The starting design was a 77-residue helical minibinder that sat against the UPF0102 protein YraN of Escherichia coli mainly through its fourth helix, with further contacts from its first and third.

Target sequence: MATVPTRSGSPRQLTTKQTGDAWEVQARRWLEGKGLRFIAANVNERGGEIDLIMREGRTTVFVEVRYRRSALYGGAAASVTRSKQHKLLQTARLWLARHNGSFDTVDCRFDVVAFTGNEVEWIKDAFNDHS

Starting binder sequence: QSELVDVLRGYSKDMVRELAAALDRARDRQQLLDMAAAIAKRYEPGIDEESDRKVFGVMYVARTNPELRAAIRRLAQ

The predicted pose of the binder on its target:
Amino acid sequence: MATVPTRSGSPRQLTTKQTGDAWEVQARRWLEGKGLRFIAANVNERGGEIDLIMREGRTTVFVEVRYRRSALYGGAAASVTRSKQHKLLQTARLWLARHNGSFDTVDCRFDVVAFTGNEVEWIKDAFNDHS
Amino acid sequence: QSELVDVLRGYSKDMVRELAAALDRARDRQQLLDMAAAIAKRYEPGIDEESDRKVFGVMYVARTNPELRAAIRRLAQ
Repeated sequence: MATVPTRSGSPRQLTTKQTGDAWEVQARRWLEGKGLRFIAANVNERGGEIDLIMREGRTTVFVEVRYRRSALYGGAAASVTRSKQHKLLQTARLWLARHNGSFDTVDCRFDVVAFTGNEVEWIKDAFNDHS
Repeated sequence: QSELVDVLRGYSKDMVRELAAALDRARDRQQLLDMAAAIAKRYEPGIDEESDRKVFGVMYVARTNPELRAAIRRLAQ
């Protein structure tokens, strides 16, 4: 389903099954508007999942997309638990290996895009292996 | 028919009608999301986090997606 009038035969309709849920689609579009290039969505490696993989210049950006209706739904929207951080790091390591890379050979970082109601927060370099 | 509109098929016709009306009446996205929150509280006070995320994601996108908006209106009929 495209965000503009659908042309007959267009293969570019957005779906939750192909590109993640609506928030992941919105985060992708928002980051594309900031100049990042899309690589992949809903990447699964050995039971871990990365919401988005983007490129900013030469840097590979692994993106966690978070949503809360309001700040009243607990902790900071941008906060990612240590358990989730470890899972994301493991998933990214495996993905890089499948693409002939590693944290040592590929410039990469982990970002969070957090929606709280109508607000969007982008936290670059939100965590790393030393956090 | 849209995959995104399918998120709403599991909810009551009355709830979907109110969500569709909110899309038509809201002046901006903040007001739309506030209206959707009030609607969800009335119809689905025990909604789980994943379902809530999906419903609000659809409403967020529908604000600027005429095709999805029309699909929601059809579902509300």

All structures and outcomes described here were predicted by computation, and none was measured in an experiment.

On binder helix 4, Asp52 formed a salt bridge with target Arg69, and Arg53 paired with target Asp21 and Glu24. Further along, Phe56 lay against target Tyr67 and Arg69, Tyr60 against target Trp23, Gln26 and Phe115, and Val61 against target Ala22 and Gln26. From helix 1, binder Glu3 touched target Thr15 and binder Leu4 touched target Ala22. From helix 3, binder Arg29 and Leu33 met the target loop carrying Gly117 and Asn118. Each round made one replacement in the baseline, meaning the best binder design up to that point.

Round 1 made the replacement F56D in helix 4, and the variant was expected to be a far stronger binder. The phenylalanine had only rested against target Tyr67 and Arg69, whereas the aspartate hydrogen-bonded to the tyrosine and formed a salt bridge with the arginine, which probably suited these polar partners better. The pose also shifted, bringing binder Asp28 and the backbone of binder Arg29 into hydrogen bonds with target Asn118. This design became the baseline.

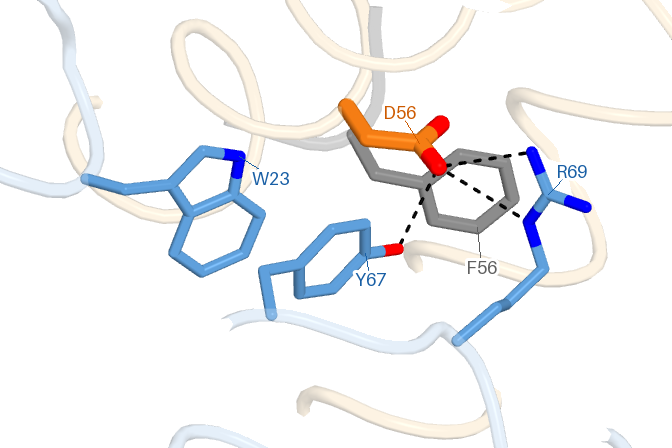
F56D is shown with the old side chain in gray, the new one in orange, and target Trp23, Tyr67 and Arg69 in blue. In every panel, a dashed line is a polar contact in that particular model; some don't hold up in repeat predictions, and the text doesn't count them.

In round 2, D56Y at the same position gave what was expected to be a much weaker binder. Tyrosine brought back a bulky ring and removed the charge that had paired with target Arg69. The variant could not be placed reliably on the target, so the lost salt bridge was only a likely cause.

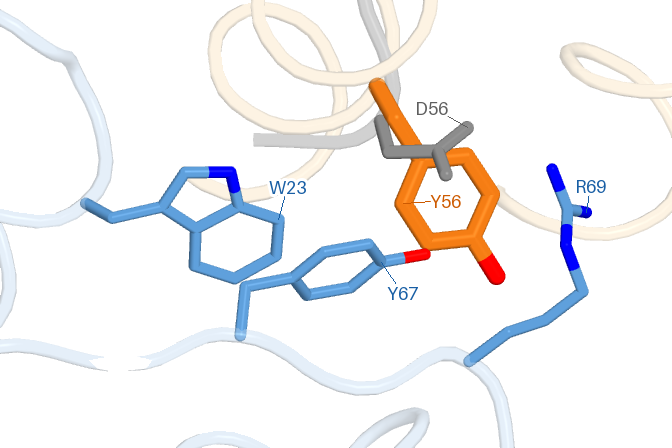
D56Y is shown with target Trp23, Tyr67 and Arg69.

Round 3 tried L33R in helix 3, and a far weaker binder was predicted. In the baseline's shifted pose, Leu33 leaned on target Tyr67. A long, positively charged side chain may have been a poor fit beside that ring and near target Arg69, but no dependable pose emerged to confirm this.

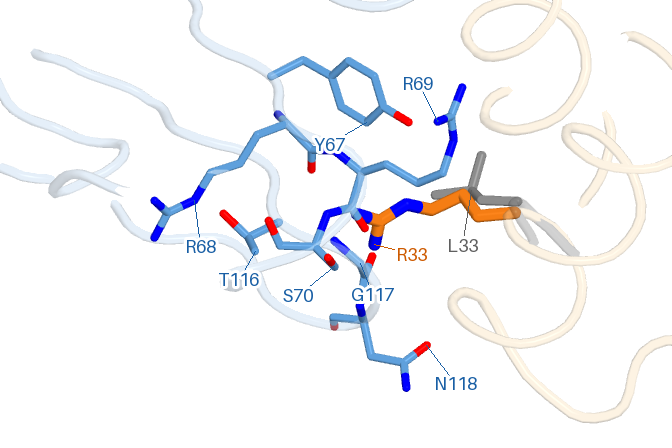
L33R is laid onto the earlier design's pose, near target Tyr67, Arg69, Gly117 and Asn118.

With L33Y in round 4, the design was again expected to bind much more weakly. Its placement was uncertain, leaving no new contacts to inspect. Since tyrosine is uncharged, the result suggested that size or shape also mattered next to target Tyr67, and Leu33 stayed.

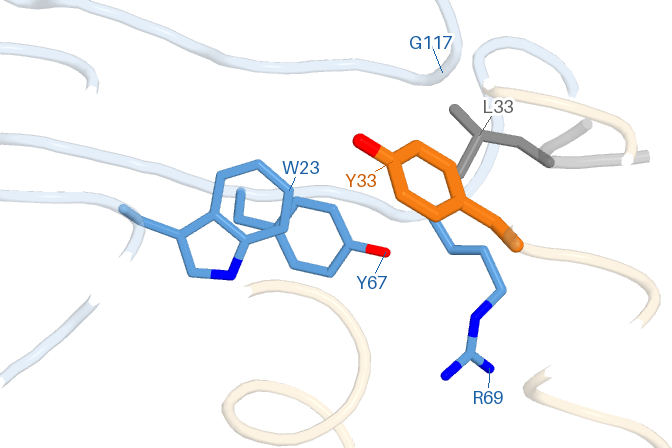
L33Y appears among target Trp23, Tyr67, Arg69 and Gly117.

A weaker binder was expected from R53V, the helix 4 replacement in round 5. Arg53 had formed a salt bridge with target Asp21 and lain against target Trp23. In a shifted pose, valine kept the backbone hydrogen bond to Trp23 and touched target Tyr67, which apparently did not make up for losing both side-chain interactions.

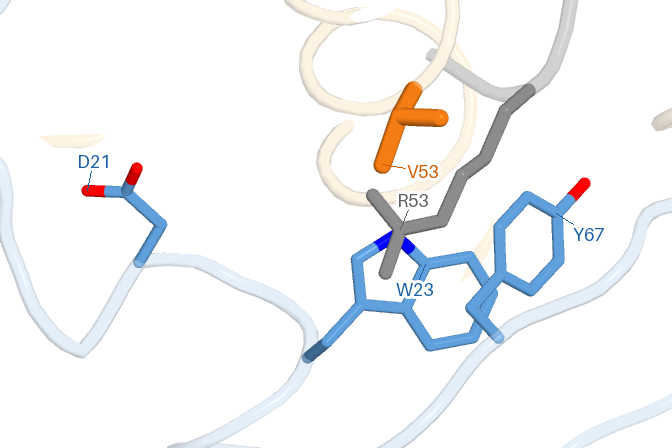
R53V is shown beside target Asp21, Trp23 and Tyr67.

Round 6 introduced D56S, which was expected to make a far weaker binder. Serine is small and can hydrogen-bond, but it cannot form a salt bridge with target Arg69. Although this variant had no trustworthy pose, aspartate had now outranked phenylalanine, tyrosine and serine, pointing to negative charge as the useful property.

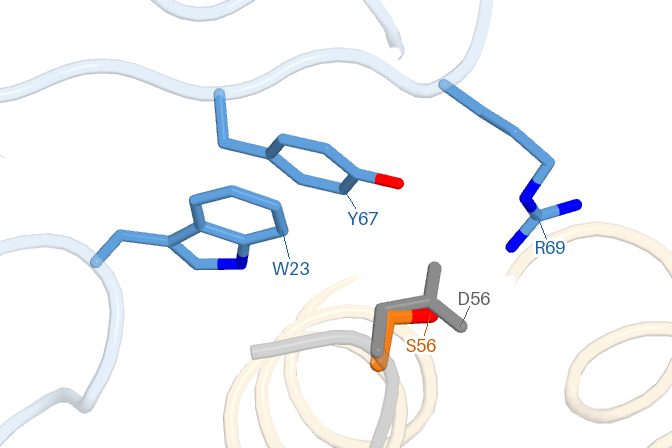
D56S is drawn with target Trp23, Tyr67 and Arg69.

Round 7 lengthened an acidic side chain on helix 4 with D52E, and a stronger binder was predicted. Both residues formed a salt bridge with target Arg69, but glutamate's extra methylene may have allowed a more comfortable geometry. Binder Leu33 also gained contact with that arginine. D52E joined F56D in the baseline.

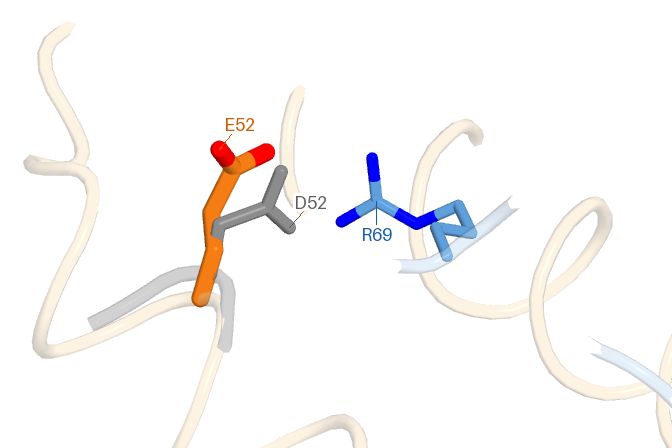
D52E is shown next to target Arg69.

The charge reversal R53E in round 8 was expected to yield a much weaker binder. Like valine, glutamate kept the backbone hydrogen bond to target Trp23 and touched target Tyr67, while losing the packing against Trp23 and the salt bridge to target Asp21. Repulsion from Asp21 could account for the heavier penalty. Arg53 was retained.

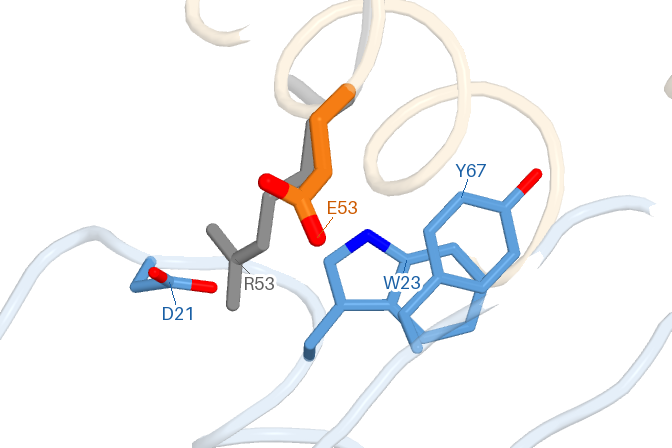
R53E appears with target Asp21, Trp23 and Tyr67.

After A37E in helix 3, the round 9 variant was expected to bind about as well as the baseline. Alanine already touched target Arg69, and glutamate kept that contact while adding a salt bridge. With binder Glu52 and Asp56 already paired to the same arginine, another acid perhaps had little to offer. The baseline kept Ala37.

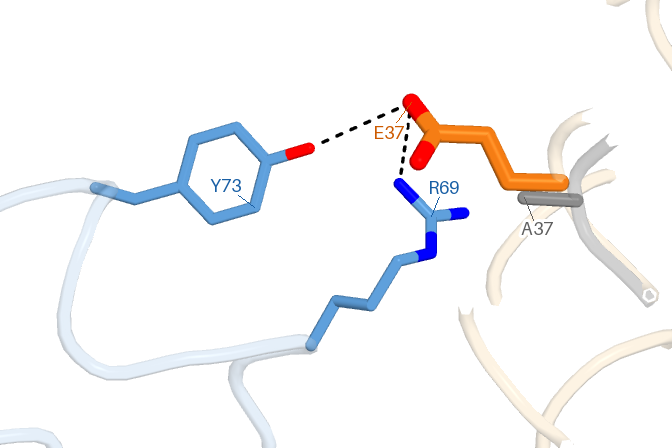
A37E is drawn alongside target Arg69 and Tyr73.

Round 10 placed L4E in helix 1, and the prediction was for a far weaker binder. Leucine had nestled against Ala22 and Val25 on the target helix. Glutamate made almost no contact with either, and binder Val61 lost touch with Ala22 as well. This nonpolar patch seemed ill suited to a carboxylate, and the leucine remained.

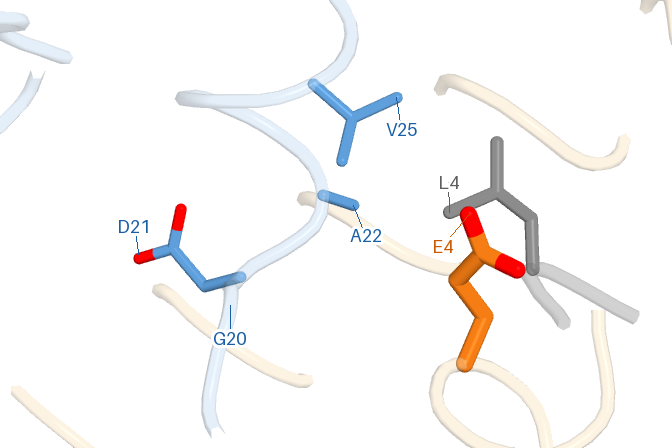
L4E is shown with target Gly20, Asp21, Ala22 and Val25.

In round 11, N65D in a binder loop was expected to give a stronger binder. The asparagine had only grazed the target's Arg29, while the similarly sized aspartate formed a salt bridge with it. The gain plausibly came from engaging a positive charge that the binder had left unpaired. N65D was carried forward with F56D and D52E.

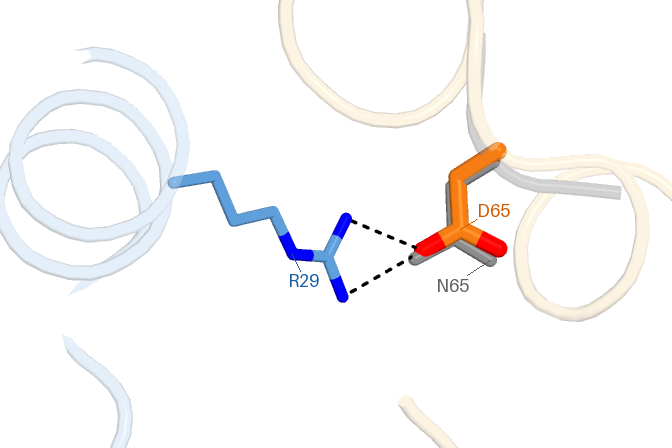
N65D appears beside the target's Arg29.

Y60T, on helix 4 in round 12, left a design expected to be a much weaker binder. Threonine still touched target Trp23 and Gln26 but fell short of Phe115, suggesting that the ring's reach mattered. Elsewhere, binder Gln30 lost its hydrogen bond to the backbone of target Arg69. New hydrogen bonds from binder Arg29 to the backbone of target Gly117 and Asn118 evidently did not compensate.

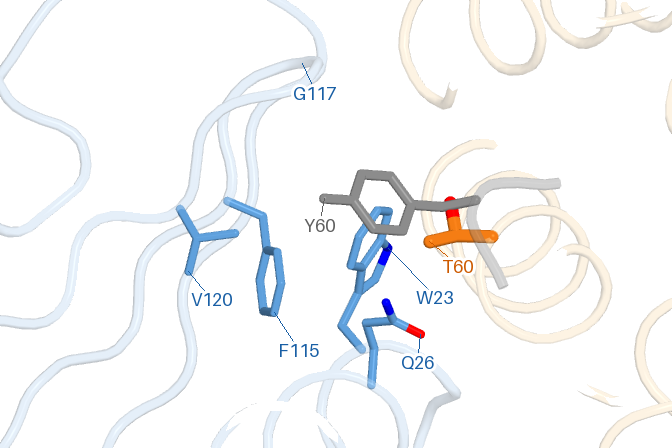
Y60T is shown among target Trp23, Gln26, Phe115, Gly117 and Val120.

Round 13 tested L4F, and this variant was expected to be a weaker binder. Phenylalanine preserved the contacts with target Ala22 and Val25 and added one with Asp21, so the contacts alone did not explain the decline. The rigid ring may have fitted less neatly than leucine, which was kept.

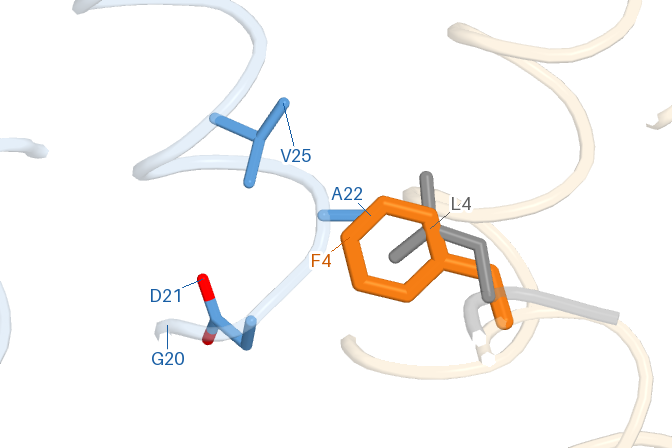
L4F is drawn with target Gly20, Asp21, Ala22 and Val25.

For D28L, a binder loop replacement in round 14, the expectation was a far weaker binder. Asp28 had rested against target Asn118 and made a hydrogen bond to it that a leucine side chain cannot supply. That loss was a plausible cause, though the variant's pose was too uncertain to tell.

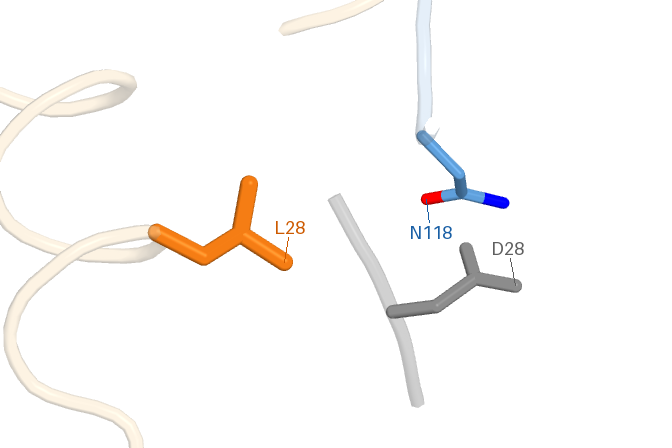
D28L is overlaid on the earlier design's pose beside target Asn118.

Round 15 brought L33K, also predicted to be a much weaker binder. Leu33 by then touched both Tyr67 and Arg69 of the target, so lysine could have put like charges close together. As with arginine and tyrosine here, no reliable pose was found, consistent with a preference for a compact, nonpolar side chain.

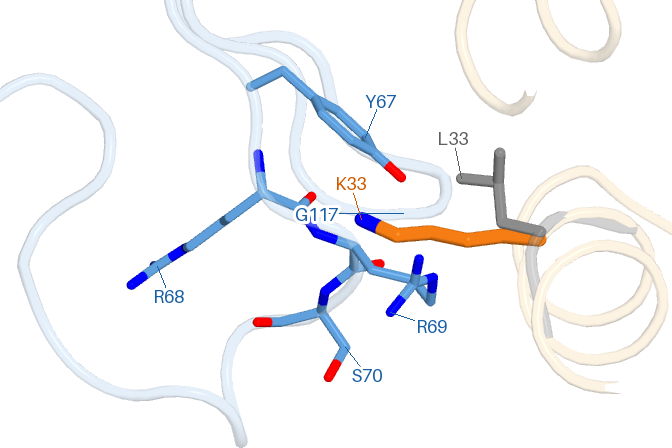
L33K is laid onto the earlier design's pose with target Tyr67, Arg68, Arg69, Ser70 and Gly117.

In round 16, Y60N was expected to produce a weaker binder. Asparagine kept contact with target Trp23 and Gln26 but lost Phe115, and binder Gln30 and Leu33 lost their contacts with target Arg69. Binder Arg29 gained contacts with target Trp23, Gly117 and Asn118. A new hydrogen bond from Asn60 to target Gln26 may have softened the penalty relative to threonine, but Tyr60 stayed.

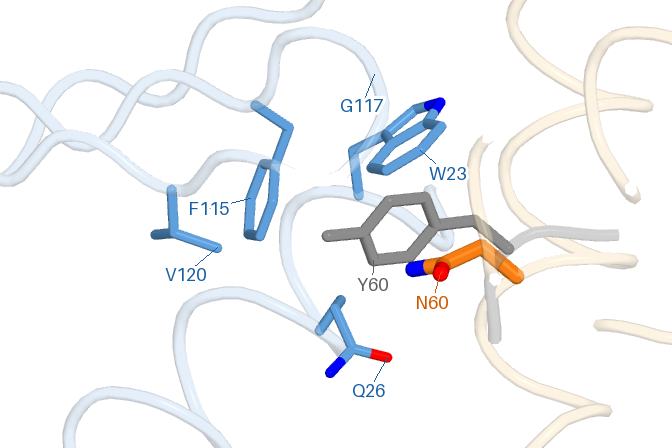
Y60N appears among target Trp23, Gln26, Phe115, Gly117 and Val120.

The best design overall was the baseline set in round 11, carrying D52E, F56D and N65D. It had a confidently modelled interface and was expected to be a far stronger binder than the starting design.

Final binder sequence: QSELVDVLRGYSKDMVRELAAALDRARDRQQLLDMAAAIAKRYEPGIDEESERKVDGVMYVARTDPELRAAIRRLAQ

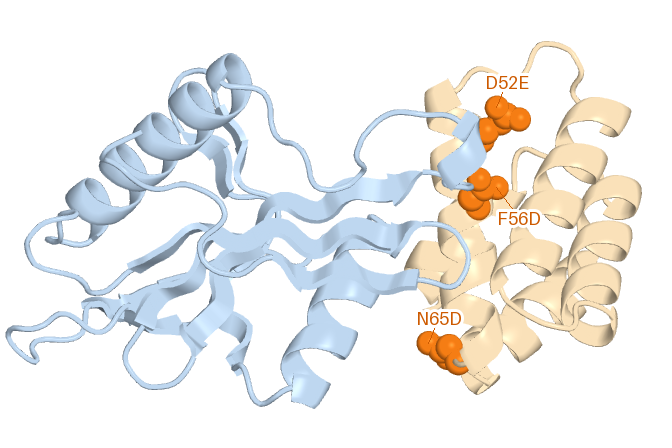
The whole final complex is shown with the target in pale blue, the binder in pale orange and the side chains that differ from the start as orange spheres.

Taken together, the predictions favored a binder that matched YraN's charges and covered the nonpolar surfaces between them. Acids were preferred at three binder positions: aspartate at 56 for target Tyr67 and Arg69, glutamate at 52 for the same arginine, and aspartate at 65 for target Arg29. Binder position 53 did best with arginine, facing target Asp21 and Trp23, and position 28 with a hydrogen-bonding aspartate beside target Asn118. For packing, the predictions favored leucine at binder position 4 against target Ala22 and Val25, leucine at 33 against target Tyr67 and Arg69, and tyrosine at 60 spanning target Trp23, Gln26 and Phe115.

On the binder, they argued against uncharged residues at 56, acids at 4 or 53, valine at 53, basic residues at 33, aromatic rings at 4 or 33, small side chains at 60 and leucine at 28. A further acid at 37, beside the already paired target Arg69, brought no predicted benefit.